# Mutating a minibinder against a Coprococcus hydrolase-fold protein

The target was an alpha/beta hydrolase-fold protein from Coprococcus.

Target sequence: MDIQSQANRPLYIMGYSLAGLFALWAMYQTDIFAGCATCSGSMWYPGFVEYVNIQPTLANKRIYISLGGKESRTSDRLMATVADRTKEICELLKKDNDVIYEINPGGHFADSGKRLAKAVKWIEKVASA

Starting binder: MEIIVVGIDDGGQFPVHAYPNTDKKRKLPAGPGKTVYLDKDNRIVEVRERPPPSEESLKKSLENLKKVLPEEEAEKVIELIKEFKELLKQ

In silico complex, binder last:
């Protein structure tokens, strides 16, 4: 791969909730993305963290991870793990990548538009530096 | 320098948004049935409610992706969206 091919046109992928899980998953499928934003990503999804742990490590990527502070307050046993699973992902990724982890006030869908706008602002800041 | 962000909707809807960092108005999925529009300073300027997605609206979203990305990159993103949807059926 010619690593110079995207020097002046970085590509990022982003999503919220299940689409946030998709955005991070996509980073493992191809190297065309300079980074991603996964906002309230469904890191609780069965098998996902285990899958990530057996993949080749992402490196030299810019990764924005956010989560609502009340998202683990749910009766759903899988979704209640989201804070722990998200932290596991953060710890794994920050070893070799530029990782930001932000906690937002509220539950899963509180202010989702504003949360996504913050992710875009972060992408523009790091990609233009 | 131009930054392109592909935004993905998670509610069974995959309206795909690719926009350069110089766009005056950006469109983001904001959760089930809602789309958020941002100005160049990433301030929210409009929120619209959307009907549930259709095969037609999804097809248009994927075609819009091809208008903003080189063919190879657009085809890769489309392939990954289809693959991910199949994985979720398992």
């Amino acid at each position: 791969m010619d690593i110079q091919s995207q020097a002046n046109r970085p590509l990022y992928i982003m999503g919220y909730s299940l689409a946030g899980l998709f955005a991070l998953w996509a980073m493992y499928q191809t190297d065309i993305f300079a980074g991603c934003a996964t906002c309230s990503g469904s890191m609780w999804y069965p098998g996902f963290v285990e899958y990530v742990n057996i993949q080749p490590t992402l490196a030299n990527k810019r990764i924005y991870i956010s989560l609502g502070g009340k998202e683990s307050r749910t009766s759903d046993r899988l979704m209640a793990t989201v804070a722990d699973r998200t932290k596991e992902i953060c710890e794994l990724l920050k070893k070799d990548n530029d990782v930001i982890y932000e906690i937002n006030p509220g539950g899963h869908f509180a202010d989702s538009g504003k949360r996504l706008a913050k992710a875009v602002k972060w992408i523009e800041k790091v990609a233009s530096a | 320098m131009e930054i392109i962000v592909v935004g993905i909707d998670d509610g069974g809807q995959f309206p795909v948004h690719a926009y350069p960092n110089t766009d005056k108005k950006r469109k983001l999925p904001a959760g089930p049935g809602k789309t958020v529009y941002l100005d160049k300073d990433n301030r929210i300027v409009e929120v619209r409610e959307r009907p549930p997605p259709s095969e037609e609206s999804l097809k248009k979203s994927l075609e819009n992706l091809k208008k903003v990305l080189p063919e190879e990159e657009a085809e890769k993103v489309i392939e990954l969206i289809k693959e991910f949807k199949e994985l979720l059926k398992q």

All structures and outcomes below were computed, and none was confirmed by experiment.

## Along the binder's strands

Step 1 introduced I4T, D10V and L28S into the starting binder, the first reference. I4, in strand 1, had touched target R9 and L11, loop residue D10 target A19, and L28, in strand 3, target L116 and V120. Predicted affinity was lower. T4 hydrogen-bonded to target R9 and V10 added nonpolar contacts, but little of position 28's hydrophobic packing survived, a plausible cost.

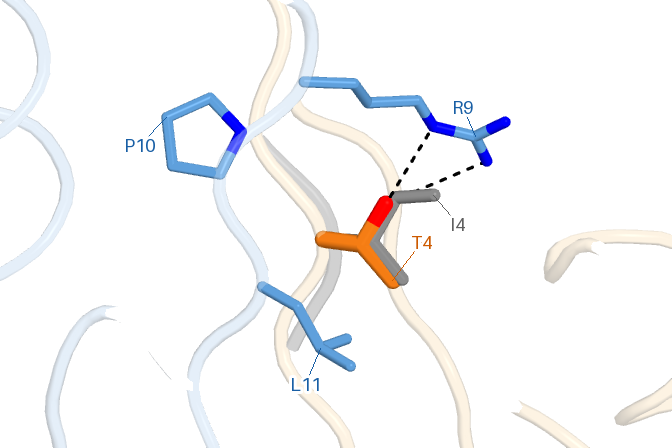
I4T beside target R9, P10 and L11, with the old side chain gray, the new one orange and target residues blue. These views use one predicted model apiece and draw its polar contacts as dashes; the discussion ignores those that don't recur across predictions.

Step 2 combined I4T, N42D and I81L. Loop residue N42 had hydrogen-bonded to target E124, and I81, in helix 2, had touched target F22. Predicted affinity was essentially unchanged. D42 put like charges close together, but L81 kept its contact and T4 kept the backbone hydrogen bonds to target P10 and Y12, which need no particular side chain.

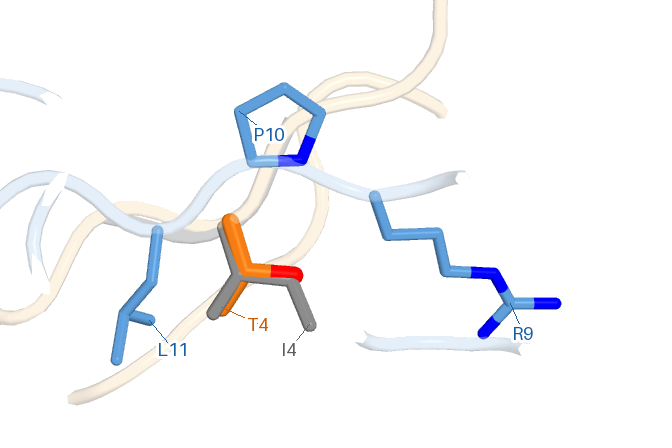
I4T near target R9, P10 and L11.

Step 3 made V36K, I81D and E83Q. V36, in strand 4, had rested on target G113, while I81 and E83 met target F22 and W25, respectively. The result was a large predicted loss. K36 kept its contact, but D81 and Q83 only grazed their aromatic partners. Placing charges where nonpolar side chains had packed was probably costly.

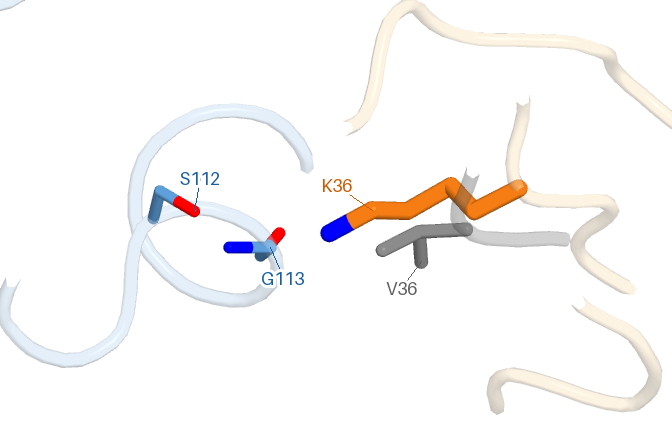
V36K beside target S112 and G113.

Step 4 tried I3L, L28F and A30R. I3 had lain against target I123, E124 and A127, L28 against target L116 and V120, and A30 had skimmed target S112, G113 and L116. The variant underperformed in silico. L3 moved to target Y12, I13, M14 and V120, F28 kept its partners, and R30 hydrogen-bonded to target S112. These contacts offered no clear explanation.

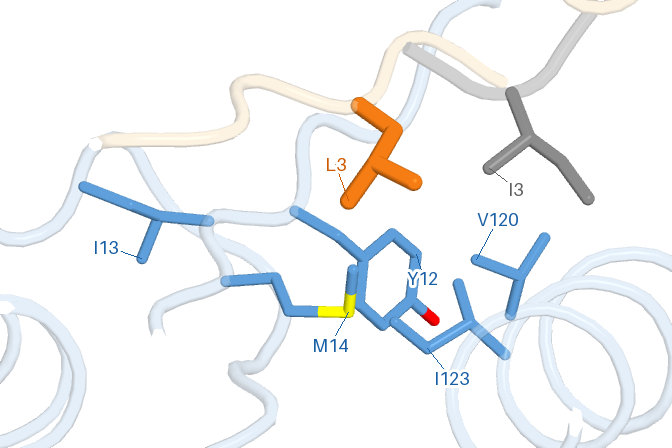
I3L with target Y12, I13, M14, V120 and I123, the old binder laid onto the new pose.

Step 5 brought I4Y, I8A and L28G. I4 had paired with target P10 and Y12, loop residue I8 had touched target I13, A19 and F22, and L28 had covered target L116 and V120. The predicted effect was negative. The pose shifted, Y4 moved to target Y12, V120 and I123, and binder V6 lost its backbone bond to target M14. A8 and G28 made little or no contact, so removing hydrophobic bulk may have loosened the fit.

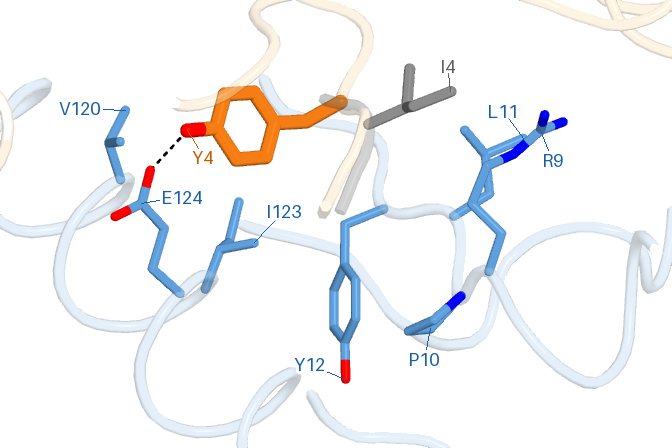
I4Y among target R9 to Y12, V120, I123 and E124.

## Helix 2 and the sheet

Step 6 made A30Q, I81Y and F84T. A30 had been marginal, I81 had touched target F22, and F84 had nestled among target L18, L21, F22 and W25. Predicted affinity was far lower, and no reliable pose emerged. Threonine probably could not replace an aromatic ring in that greasy patch, though the other mutations may have contributed.

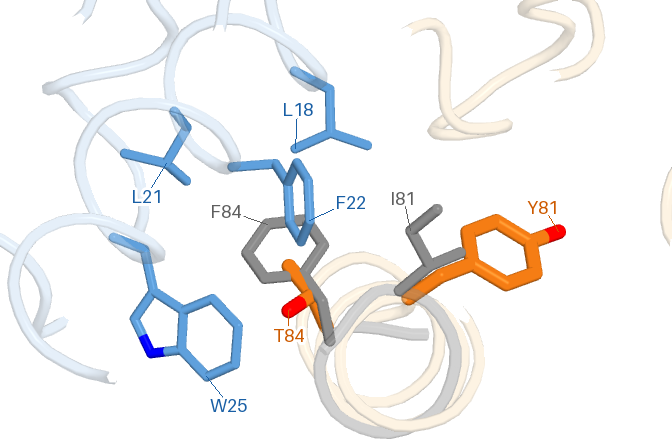
F84T and I81Y with target L18, L21, F22 and W25, the variant laid onto the earlier pose.

Step 7 combined D10W, A30P and L80Q. D10 had touched target A19, A30 had brushed the helix around target G113, and L80 had spanned target F22, W25, A26 and Q29. The set was predicted to impair binding severely. W10 found no stable partner, P30 touched target S112 and G113, and Q80 retained only target F22. A polar group in this hydrophobic site and a proline within strand 3 were both plausible causes.

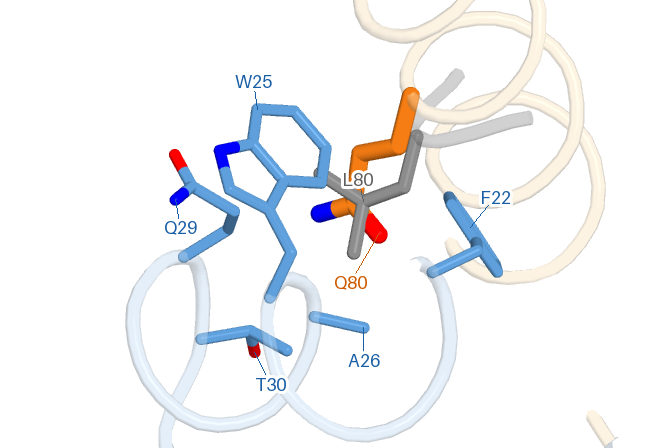
L80Q facing target F22, W25, A26, Q29 and T30.

Step 8 introduced I3M, I4Y and V36I, where the old residues had met the target's I123 region, R9 to Y12 stretch and G113, respectively. The predicted effect was neutral. M3 additionally reached target P10 and Y12, Y4 kept the backbone pairing, and I36 stayed on target G113. With pairing intact here, I4Y alone seemed unlikely to explain step 5.

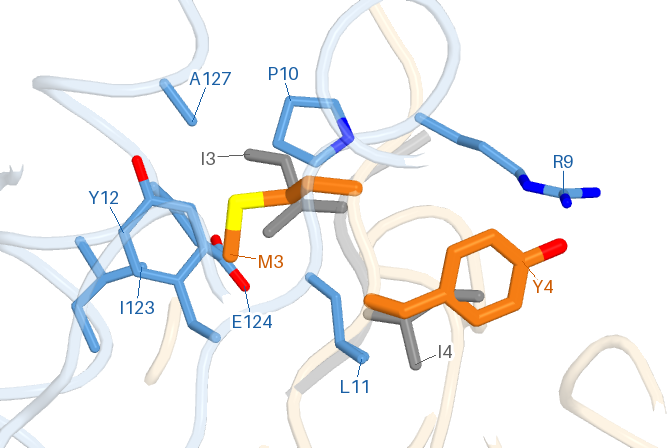
I3M and I4Y with target R9 to Y12, I123, E124 and A127.

Step 9 tested I4Q, L28F and L80F. I4 had touched target R9 and L11, while the leucines had covered the target's V120 and F22 patches. The variant performed about like the reference in silico. Q4 preserved its contacts, F28 met target M14 and V120, and F80 met target F22, W25, Q29 and T30. Both leucine sites apparently accepted an aromatic ring, leaving I3L and A30R as likelier suspects in step 4.

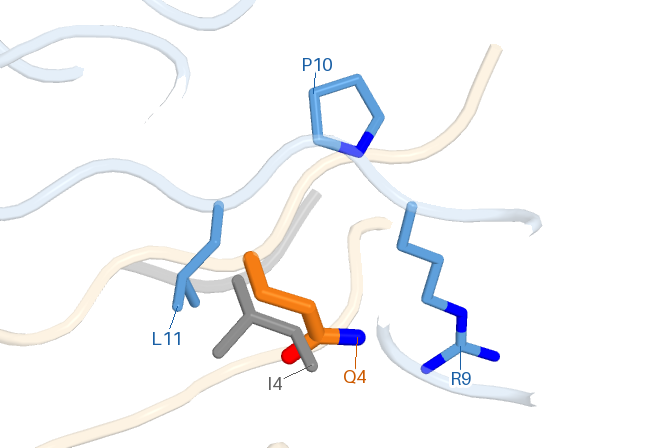
I4Q beside target R9, P10 and L11.

## Strand 3 and the sheet's edge

Step 10 made R26K, G31P and P32A. R26 had formed a salt bridge with target E124, G31 had grazed target S112, and P32 had touched target F109. Predicted affinity was higher, and this variant became the reference. K26 kept the bridge, A32 had no lasting contact, and P31 packed against target Y16, F109 and S112. Proline's rigid ring suits aromatic surfaces and may have sat better one position earlier, although no mutation was tested alone.

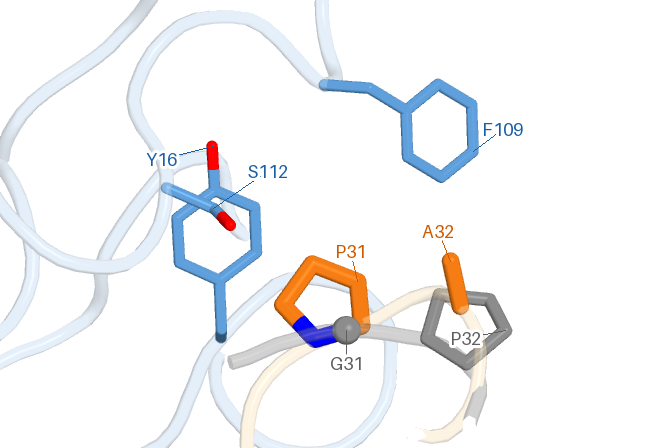
G31P and P32A near target Y16, F109 and S112.

Step 11 added E2I, N21T and K59R. In the reference model, E2 had taken I4's original place opposite target P10 and Y12 and formed a salt bridge with target R9. Neither N21, in a loop, nor K59, in helix 1, had consistently touched the target. This was a predicted gain, and all three mutations were carried forward. I2 kept the backbone pairing and packed on target R9 and L11, T21 touched target E124, and R59 remained uninvolved. Isoleucine's strand preference and nonpolar surface may have outweighed the lost bridge.

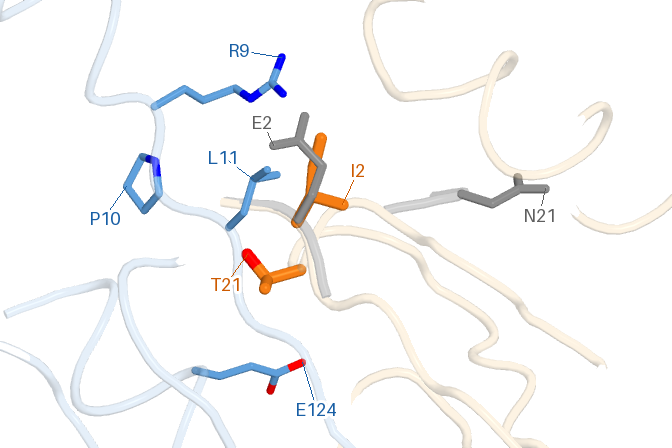
E2I and N21T with target R9, P10, L11 and E124.

Step 12 tried I3L, K26D and N42Q. I3 had touched target M14 and I123, while K26 and N42 had both engaged target E124. The variant underperformed the new reference in silico. L3 broadened its contacts and Q42 kept the hydrogen bond, but D26 disengaged. Reversing the charge facing a glutamate was a likely cause, though I3L had also accompanied the predicted loss in step 4.

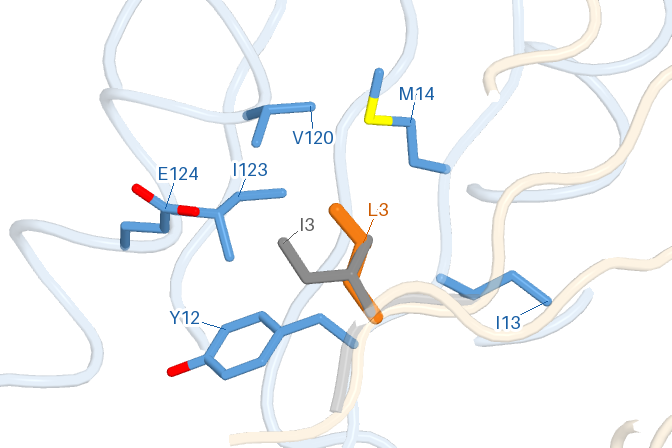
I3L with target Y12, I13, M14, V120, I123 and E124.

## Helix 2 and the rim

Step 13 combined A30P, P53D and K76R. A30 had grazed target L116, loop residue P53 had no steady partner, and K76 had lain across target T30 and I32. The predicted effect was strongly negative. R76 traded that packing for a hydrogen bond to the backbone of target Q29, while P30 and D53 made little or no contact. As in step 7, proline may have distorted strand 3.

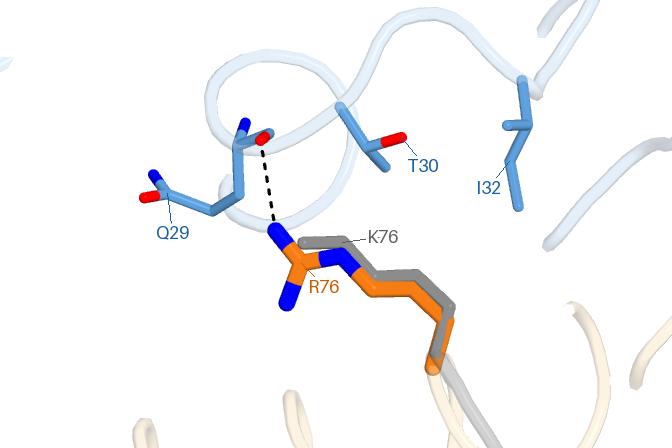
K76R near target Q29, T30 and I32.

Step 14 paired K76R with G7N and L38I. Loop residue G7 had skimmed target A19, and L38, in strand 4, had touched target A117 and V120. Predicted affinity was lower. N7 stayed marginal, I38 lost target A117, and R76 repeated its trade, suggesting that the hydrogen bond did not repay the lost packing. The milder decline hinted that A30P or P53D had added to step 13's.

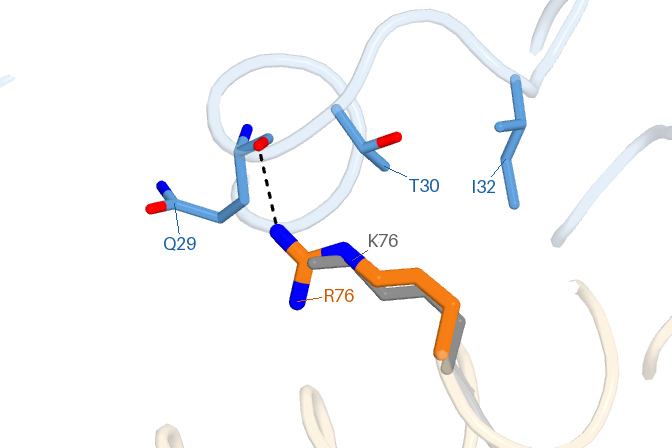
K76R beside target Q29, T30 and I32.

Step 15 made A30L, E73V and E83D. E73 had formed a salt bridge with target R9, while A30 and E83 had only brushed target L116 and W25, respectively. The mutations were predicted to impair binding. L30 packed on target S112, G113 and L116, V73 on target L11, and D83 on target W25. Losing the bridge, along with binder P31's contact with target S112, may have outweighed these additions.

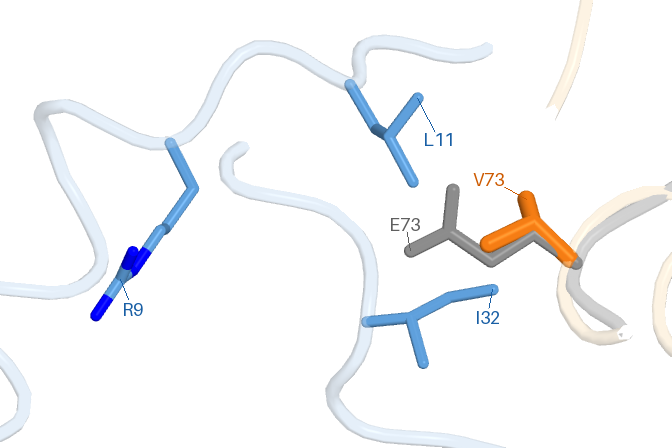
E73V with target R9, L11 and I32.

Step 16 introduced Y19W, I44A and L80I. Y19, in strand 2, had grazed target V120, loop residue I44 had covered target G113 and K114, and L80 had touched target F22, W25 and Q29. A predicted loss followed. W19 and A44 lacked stable contacts, and I80 exchanged target W25 for A26 and F33. Alanine was probably too short, and branched isoleucine may have fitted the helix less well.

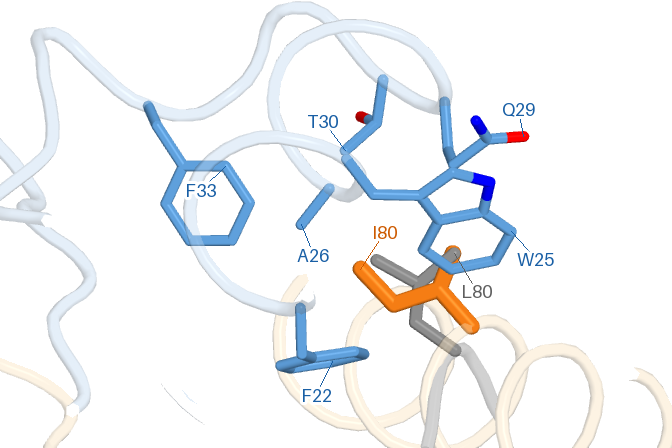
L80I among target F22, W25, A26, Q29, T30 and F33.

Step 17 tested I44V, E73Y and I81V. I44 had touched target G113 and K114, E73 had bridged to target R9, and I81 had met target F22. Predicted affinity was lower. Both valines kept their partners, while Y73 packed on target L11 and I32. As in step 15, nonpolar contact apparently could not replace the charge pair.

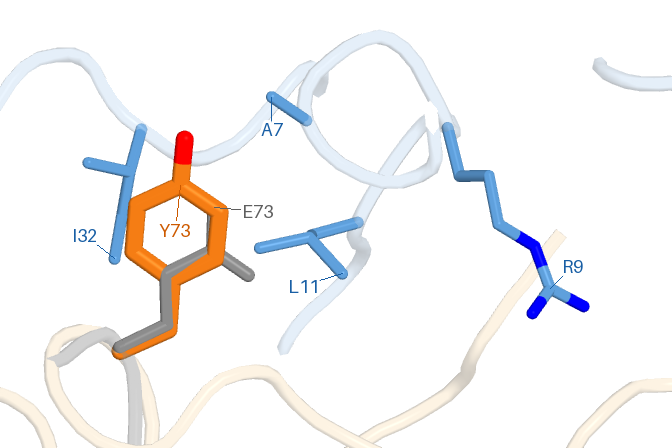
E73Y near target A7, R9, L11 and I32.

## The whole interface

The best design came from step 11 and carried E2I, N21T, R26K, G31P, P32A and K59R. It far outperformed the start in silico, with a confidently modelled interface.

Final binder: MIIIVVGIDDGGQFPVHAYPTTDKKKKLPAPAGKTVYLDKDNRIVEVRERPPPSEESLRKSLENLKKVLPEEEAEKVIELIKEFKELLKQ

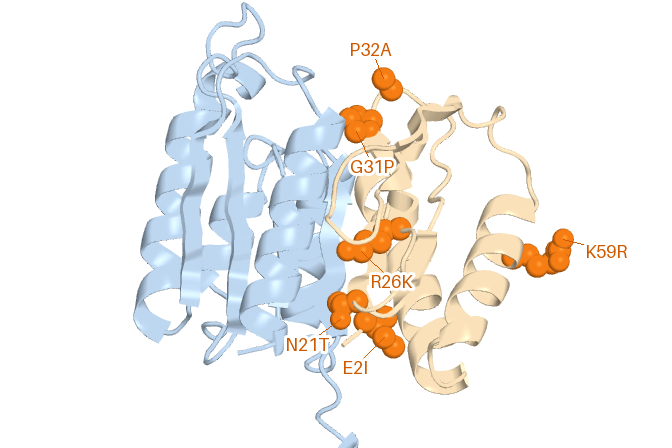
The final complex, with the target pale blue, the binder pale orange and side chains differing from the start as orange spheres.

The predictions favored a binder whose first strand paired, through I2, I4 and V6, with the target backbone at P10, Y12 and M14. Hydrophobic L80, I81 and F84 covered the target's F22 and W25 patch. Nonpolar L28, L38 and I44 lay along the target helix from G113 to V120, with P31 against target Y16 and F109. Around these, the models favored a positive residue at binder position 26 for target E124, glutamate at 73 for target R9, and lysine over arginine at 76.

Because mutations came in groups, the cautions remain inferences. The predictions disfavored small or polar residues at binder positions 28, 80, 81 and 84, shortening I8 or I44, breaking those two salt bridges, and replacing A30, especially with proline.